The starting design is a 114-residue nanobody that sits against a mostly helical patch and the C-terminal tail of a phosphohydrolase from Actinomycetes. Nothing here has been assayed: all structures and effects on binding are predicted by a model.

Target: MSSMGDRWAHVLAVGSLAAKLAAQTRHVPDVVVAAAWLHDIGYAPHVRSSGFHPVDGADFLAARHAPSELVSLVAYHSGAAYEAEERGLAAKLAAFGEPEQTNLDMLTLVDMSTGPTGIRVSVHQRLAEILTRYDTDHPVHRAITRSRESLIESCVRAARLLDLSDEWVFAPV

Starting design: QVQLQESGGGLVQAGGSLRLSCAASGSNVSGAVKGWYRQAPGKQREFVAISMGGSTYYAGSVKGRFTISRDNAKNTVYLQMNSLEPEDTAVYYCNVFYKNKNYWGQGTQVTVSA

Backbone model:
């Protein structure tokens, strides 16, 4: 179970990684960097509402008139659609509209390459860690079991677009 | 604790094939993420293949030539290497990621002669 300090360290690392990649290439739009910084804002006490942080963060940003693509990226980040189905929140999530897939792939890559304490990890180890953390009947475990192939493919697409090697994605840490 | 023992390395001519095996002991790792990595002299260790759940992923340089597979009953993971090239020469390491820890074998040498 992550503390708020660990959550903050994770978000800072994800945002920093997105910004670093954006400095190296024009393929990472500003909206993806912004989403990387904001993707977990739904965990903040003053933002939390339903307890499903992708939706809570997206609602908060929409109320502040954030661009629709940013709102959609926060709502859908890192396989949130699969978890929304397991939680019975698919209709609520669908109300935000889907983000552009390339943007979502890049956000997924930086989020899944960053561990819960902000340390760089491989995508497959990140997924395996999540599956260990939750019981097999937990919505998160069911969601990751269903989505792990799609999430890895999303990360590989993003890495290739950004001219990153397979070693960048799959190296054990 | 998990112990890994690689076998099946050796000298082979270019175009040849080898099958590497990695036997795990100490715990049943049938549900774990399993992989193969390699390190040529003077180079950094590089990704070769992983098996996670029902899915497999390969480095671009070996895709189509190498196949990772597992036999959960024997607690063993395999790497079938076909159409070997001199650039495949390296020490090959088995990796298992189990209960948030990486376990590594001691490596097996593969040498591909022209």
């Amino acid at each position: 179970m992550s503390s708020m300090g660990d959550r903050w360290a994770h978000v800072l690392a994800v945002g920093s990684l997105a910004a670093k990649l954006a400095a190296q290439t024009r393929h990472v739009p500003d909206v993806v960097v912004a989403a990387a910084w904001l993707h977990d804002i739904g965990y903040a006490p003053h933002v939390r509402s339903s307890g499903f942080h992708p939706v809570d963060g997206a609602d908060f940003l929409a109320a502040r008139h954030a661009p629709s693509e940013l709102v959609s990226l926060v709502a859908y980040h890192s396989g949130a659609a699969y978890e929304a189905e397991e939680r019975g929140l698919a209709a609520k999530l669908a109300a935000f509209g889907e983000p552009e897939q390339t943007n979502l792939d890049m956000l997924t890559l930086v989020d899944m390459s960053t561990g819960p304490t902000g340390i760089r990890v491989s995508v497959h180890q990140r997924l395996a860690e999540i599956l260990t953390r939750y019981d097999t009947d937990h919505p998160v475990h069911r969601a990751i079991t269903r989505s792990r192939e799609s999430l890895i493919e999303s990360c590989v697409r993003a890495a290739r677009l950004l001219d990153l090697s397979d070693e960048w994605v799959f190296a054990p840490v | 604790q998990v112990q890994l023992q690689e076998s099946g390395g050796g000298l082979v001519q270019a175009g040849g094939s080898l099958r590497l095996s990695c036997a795990a002991s100490g715990s049943n790792v049938s549900g774990a993420v399993k992989g193969w990595y390699r390190q040529a002299p003077g180079k950094q260790r590089e990704f070769v293949a992983i098996s996670m759940g029902g899915s497999t992923y390969y480095a671009g340089s070996v895709k189509g030539r190498f196949t990772i597979s597992r036999d959960n009953a024997k607690n063993t993971v395999y790497l079938q290497m076909n159409s070997l090239e001199p650039e495949d020469t390296a020490v090959y390491y088995c990796n298992v990621f189990y209960k948030n820890k990486n376990y590594w074998g001691q490596g097996t040498q593969v040498t591909v002669s022209a």

Numbering runs sequentially along each chain and follows no antibody convention. The binder's CDR2 loop lies against target residues including His124, Glu149 and Ile152, while CDR3 meets Gln125, Ala128 and Glu129. The binder's framework residues Tyr37, Phe47 and Trp104 cover the target's Glu167, Phe170 and Pro172. Each step edits the baseline, the best design so far.

Binder Met52 rests on the target's His124, Leu127 and Ala128, and binder Ser55 hydrogen-bonds to Glu149. Does M52Q with S55R tighten or loosen the modelled complex?

Prediction: It loosens it greatly, leaving no reliable pose. A more polar residue on a partly greasy patch may be to blame, or the bulk of arginine.

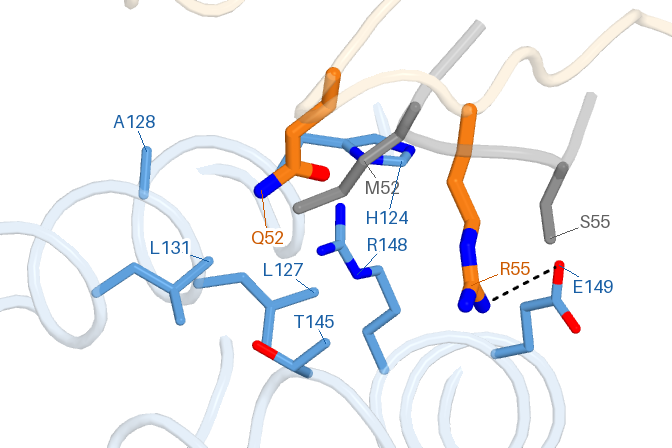
M52Q and S55R near target His124, Leu127, Ala128 and Glu149, with old side chains gray, new ones orange and target residues blue. In every panel, a dashed line is a polar contact in that particular model; a bond that most other predictions lack is treated as absent in the text.

Binder Ala59 only grazes the target's Asp166. Does A59R affect binding?

Prediction: It doesn't appear to, and the edit is dropped. The arginine forms a salt bridge with target Glu167, but pairing the charges may only repay the cost of drawing them out of water.

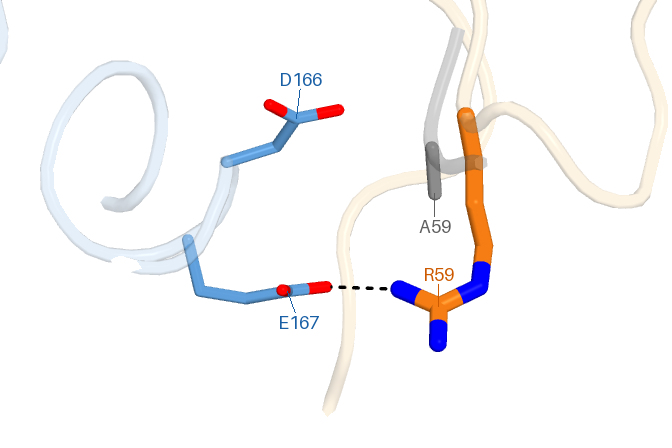
A59R beside target Asp166 and Glu167.

Binder Asn102 hydrogen-bonds to the target's Gln125 and the backbone of Val173. Where does N102S stand relative to the baseline?

Prediction: About level, so asparagine stays. Serine keeps only the Val173 bond, while binder Met52 and Asn95 pick up target Arg148 and Pro172, respectively. The Gln125 bond seems dispensable here.

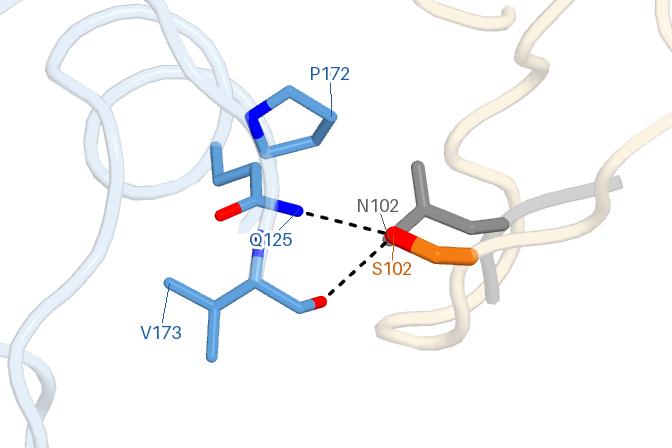
N102S with target Gln125, Pro172 and Val173.

Binder Phe97 lies on the target's Gln125 and Ala128, and binder Asn102 links Gln125 and Val173. Is the modelled complex tighter or looser with F97N and N102P?

Prediction: Much looser, with no dependable placement. Losing the aromatic ring could explain it, as could proline's constraint on the backbone.

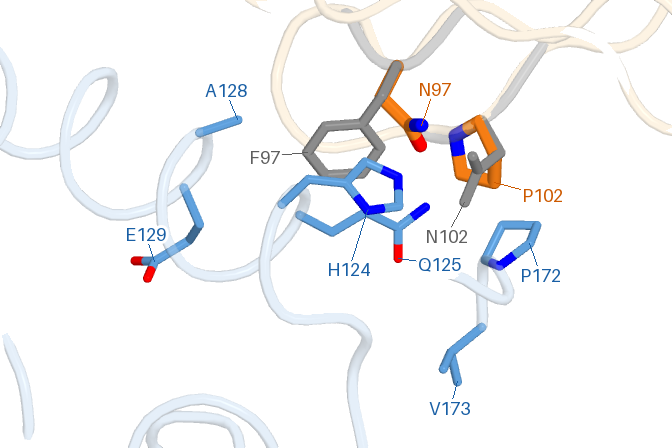
F97N and N102P, overlaid on the earlier pose, near target Gln125, Ala128 and Val173.

Y58R replaces a binder tyrosine that skims target Asp166, and N102D puts a charge on the residue bonded to target Gln125 and Val173. Does the pair change binding?

Prediction: It seems to; computed binding weakens sharply, and no clear pose emerges. Either new charge might be poorly tolerated.

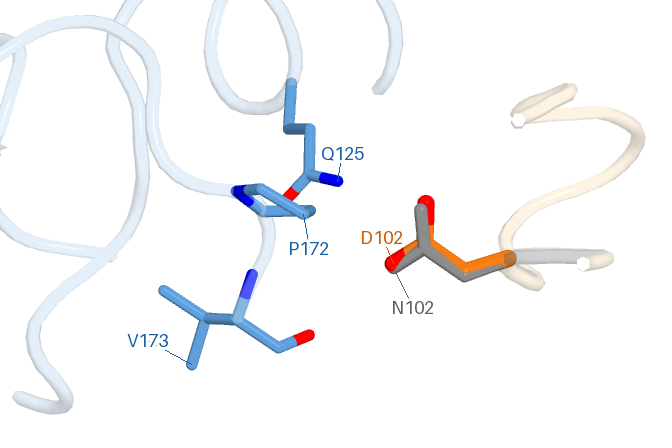
N102D, overlaid on the earlier pose, with target Gln125, Pro172 and Val173.

Binder Gly53 brushes the target's Arg148, while binder Phe97 covers Gln125 and Ala128. How does G53R with F97M compare with the baseline?

Prediction: Far behind, with no trustworthy pose. The new arginine may repel target Arg148, and methionine may be a poor substitute for a flat ring.

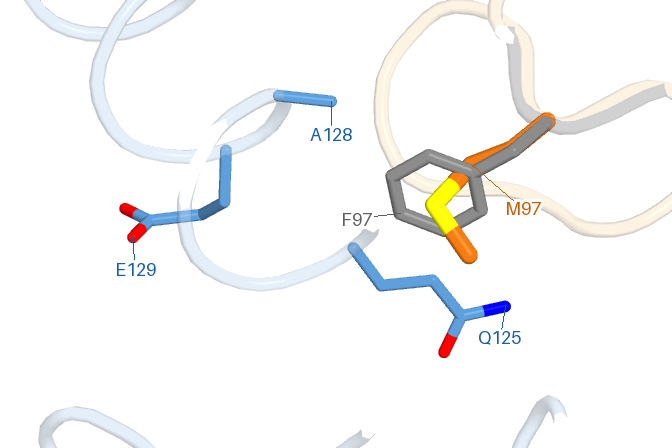
F97M, overlaid on the earlier pose, with target Gln125, Ala128 and Glu129.

Binder Asn95, in CDR3, has no steady contact with the target. Does N95H tighten or loosen the modelled complex?

Prediction: It tightens it greatly, and N95H enters the baseline. The histidine settles against target Pro172, probably filling space that asparagine leaves open. Binder Met52 gains target Arg148 and binder Tyr57 gains His124, although binder Tyr37 loses its hydrogen bond to the target's Phe170 backbone.

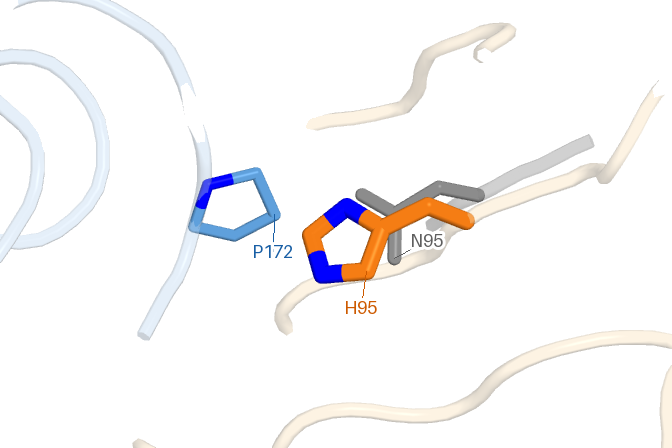
N95H next to target Pro172.

Binder Gly53 makes only glancing contact with target Arg148. Does G53L influence binding?

Prediction: It seems to; expected binding is much weaker, and the baseline stands. Leucine leans on Arg148 and hydrogen-bonds to it through its own backbone, so the contacts don't explain the loss.

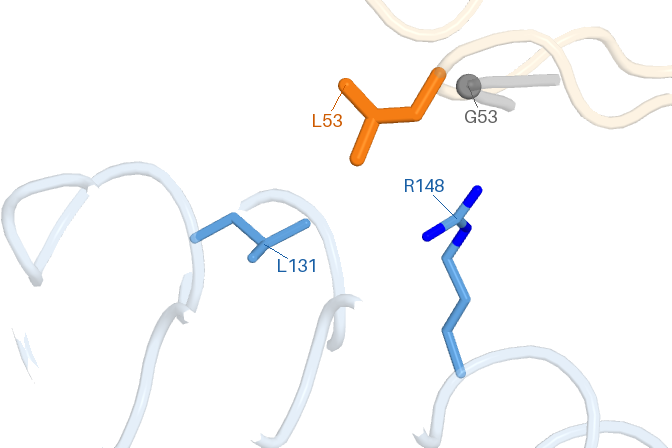
G53L near target Leu131 and Arg148.

Binder Met52 now touches the target's His124, Leu127, Ala128 and Arg148, and binder Phe97 touches Gln125 and Ala128. Where do M52H and F97L leave the design?

Prediction: Behind the baseline. The new histidine hydrogen-bonds to target His124 and binder Phe47 gains Asp166, but neither edited residue reaches Ala128. Uncovering that small nonpolar spot may be the cost.

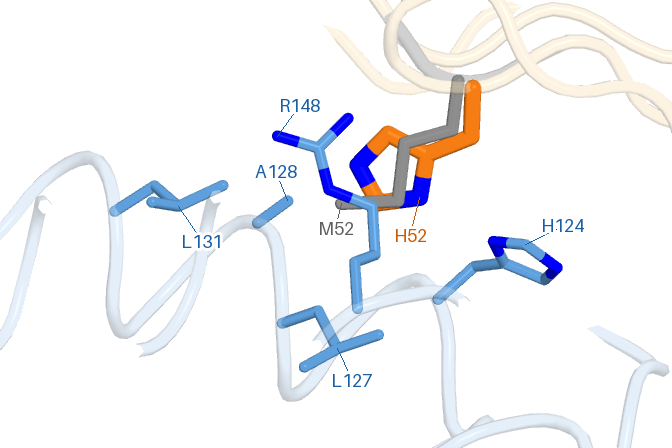
M52H among target His124, Leu127, Ala128 and Arg148.

Binder Asn102 bridges the target's Gln125 and Val173 in the starting pose. Does N102K make the modelled complex tighter or looser?

Prediction: Far looser, with no convincing pose. Since serine is tolerated here, lysine's length or charge is a likelier cause than the loss of asparagine itself.

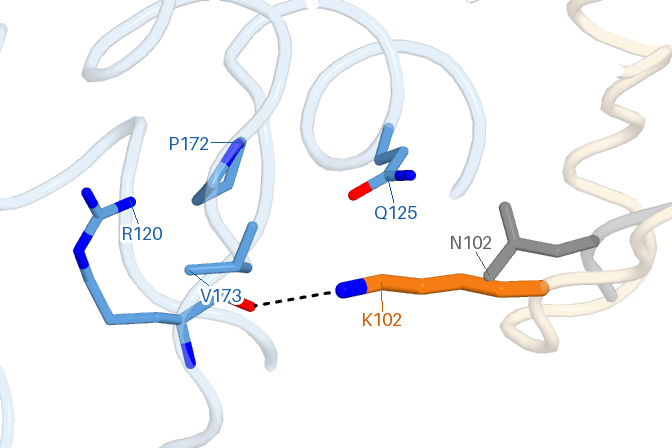
N102K with target Arg120, Gln125, Pro172 and Val173.

M52L and F97W alter the binder methionine spanning target His124, Leu127, Ala128 and Arg148, and the phenylalanine on Gln125 and Ala128. Is binding affected?

Prediction: Apparently so; modelled binding drops steeply. Leucine reaches target Leu131 but gives up His124 and Arg148, while tryptophan keeps the old ring's partners. Binder Tyr57 and Asn100 lose target His124 and Glu129, suggesting that the new shapes disturb their neighbours.

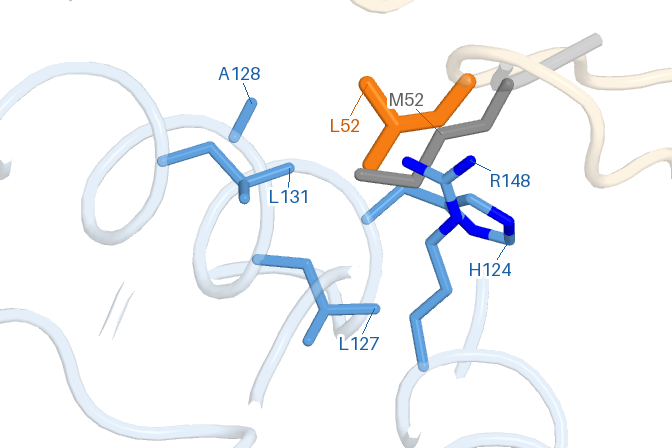
M52L among target His124, Leu127, Ala128, Leu131 and Arg148.

Binder Ser55 hydrogen-bonds to target Glu149, and binder Tyr57 lies against His124 and Ile152. Where does S55Y with Y57V stand against the baseline?

Prediction: Far behind. Binder Tyr55 touches target Glu149 and Ile152 without the hydrogen bond, and binder Val57 touches only Phe170. Binder Tyr37 regains its bond to Phe170, which apparently cannot offset those losses.

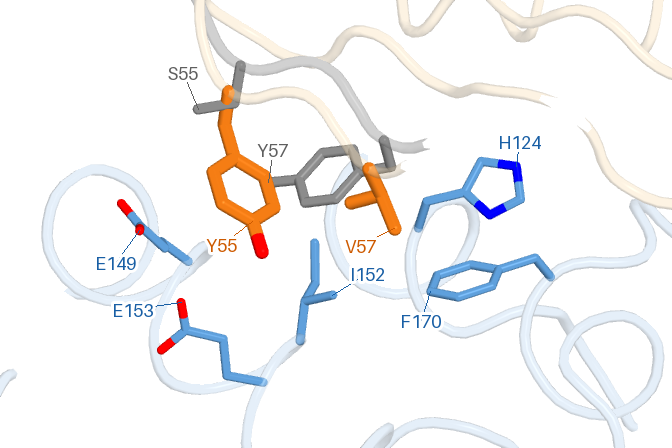
S55Y and Y57V with target His124, Glu149, Ile152 and Phe170.

S55P changes only that binder serine, the partner of target Glu149. Does it tighten or loosen the modelled complex?

Prediction: It loosens it greatly, although binder Tyr37 again recovers its bond. Proline touches target Arg148 and Glu149 with no hydrogen bond. Binder Met52 loses target Ala128 and Arg148, and binder Tyr57 loses His124, so proline may also reshape CDR2.

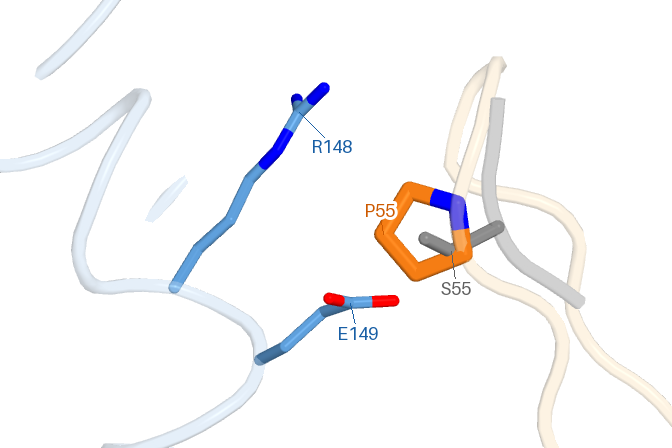
S55P beside target Arg148 and Glu149.

Binder Gly53 just reaches target Arg148, and its neighbour Gly54 has no consistent partner. Do G53Q and G54F affect binding?

Prediction: They seem to; computed binding is far weaker, and the pose is uncertain. This turn may need a glycine's flexibility.

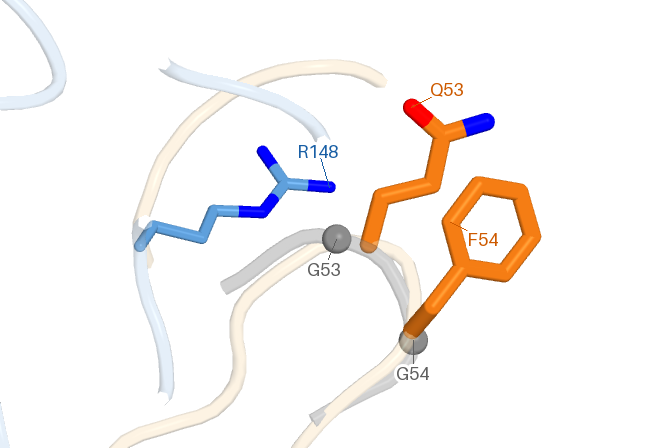
G53Q and G54F, overlaid on the earlier pose, near target Arg148.

G53L and Y57H replace the binder glycine grazing target Arg148 and the tyrosine on target His124 and Ile152. How does this variant compare with the baseline?

Prediction: It is ahead, and both edits carry forward. Binder His57 touches target Ile152 and Phe170 and hydrogen-bonds to Glu153. The binder's Leu53 backbone bonds to target Arg148, and its Tyr37 bond to Phe170 returns. Because G53L alone does badly, Y57H appears to make the difference, perhaps by offering Glu153 a polar partner while keeping a ring. Whether leucine helps alongside it is untested.

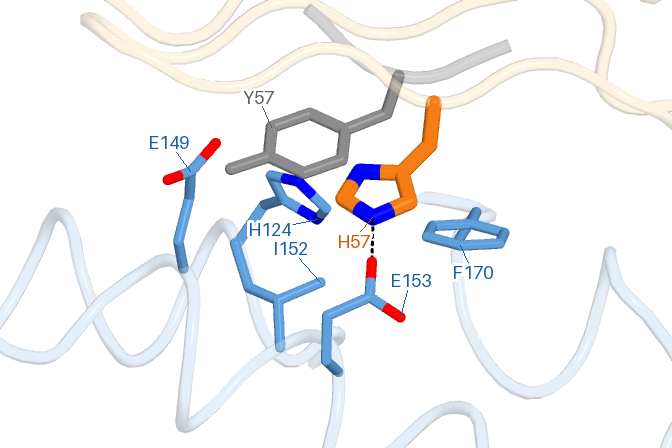
Y57H with target His124, Ile152, Glu153 and Phe170.

Binder Gly54 now skims target Arg148, and binder Asn100 rests on Glu129. Is the modelled complex tighter or looser with G54F and N100I?

Prediction: Much looser, with no reliable arrangement. G54F features in a second large loss but is never tried alone, and isoleucine beside a charged glutamate could also hurt.

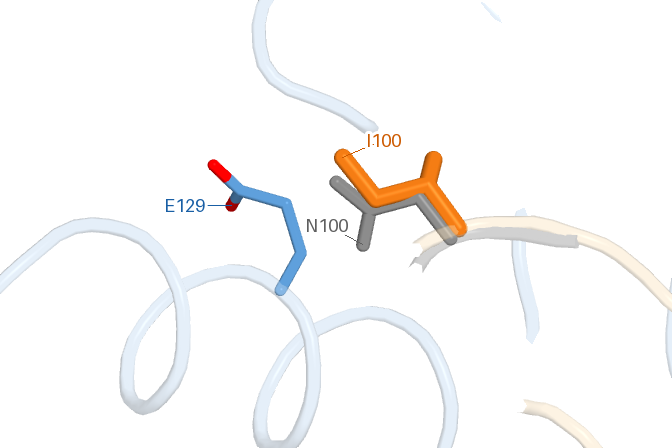
N100I, overlaid on the earlier pose, beside target Glu129.

Binder His95 sits against target Pro172. Does H95F make a difference to binding?

Prediction: It seems to; expected binding falls sharply, so histidine stays. Phenylalanine still meets Pro172, while binder Asn100 loses target Glu129. The contacts hardly explain so large a drop, but histidine's smaller size or polarity may matter.

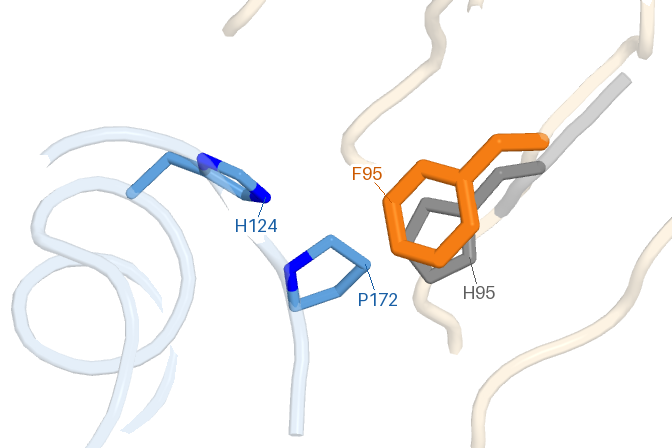
H95F near target His124 and Pro172.

In the current baseline, binder Met52 contacts target His124, Leu127 and Ala128. Where does M52W stand?

Prediction: Ahead of the baseline, and it is kept. Tryptophan holds those partners and adds target Leu131, Arg148 and Ile152, so its broad ring probably fills the space between the helices better. Binder Leu53 also settles onto Arg148, and the binder's Gly60 backbone bonds to target Asp166.

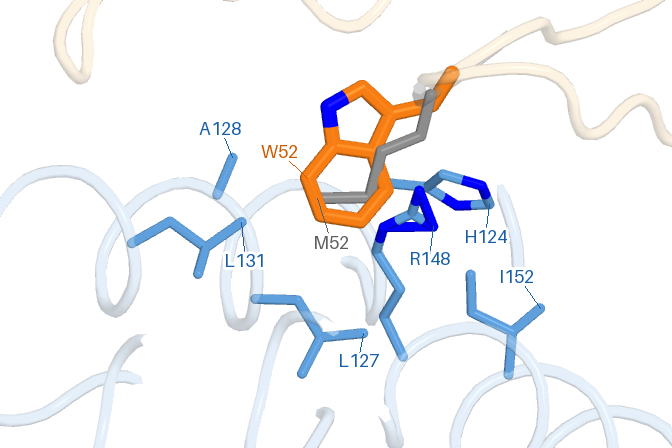
M52W among target His124, Leu127, Ala128, Leu131, Arg148 and Ile152.

The best design overall carries M52W, G53L, Y57H and N95H. It is predicted to bind far better than the start, with a confidently modelled interface.

Final design: QVQLQESGGGLVQAGGSLRLSCAASGSNVSGAVKGWYRQAPGKQREFVAISWLGSTHYAGSVKGRFTISRDNAKNTVYLQMNSLEPEDTAVYYCHVFYKNKNYWGQGTQVTVSA

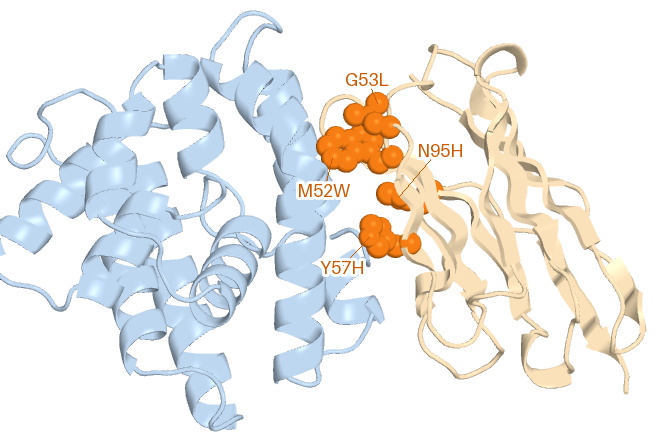
The final complex, with the target pale blue, the binder pale orange and side chains that differ from the start as orange spheres.

For this target, the predictions favor rings matched to their surroundings. Binder position 52 does best with a broad aromatic over the target's Leu127, Ala128, Leu131 and Ile152. Histidine suits position 57, where it combines packing with a bond to target Glu153, and position 95, where it meets Pro172 and phenylalanine is no substitute. Around these, the favored binder keeps Ser55 bonded to target Glu149, Phe97 on target Gln125 and Ala128, and a small, neutral, polar residue at 102 for the target's Val173 backbone. Its framework Tyr37, Phe47 and Trp104, never edited, cover the target's C-terminal stretch.

The predictions argue against proline at binder position 55 and lysine at 102. Less firmly, since the evidence comes from paired edits, they discourage bulk at 54 and replacing Phe97. Leucine at 53 fares well only alongside the binder's His57. An extra contact is not enough by itself: even a new salt bridge to target Glu167 leaves predicted binding about where it was.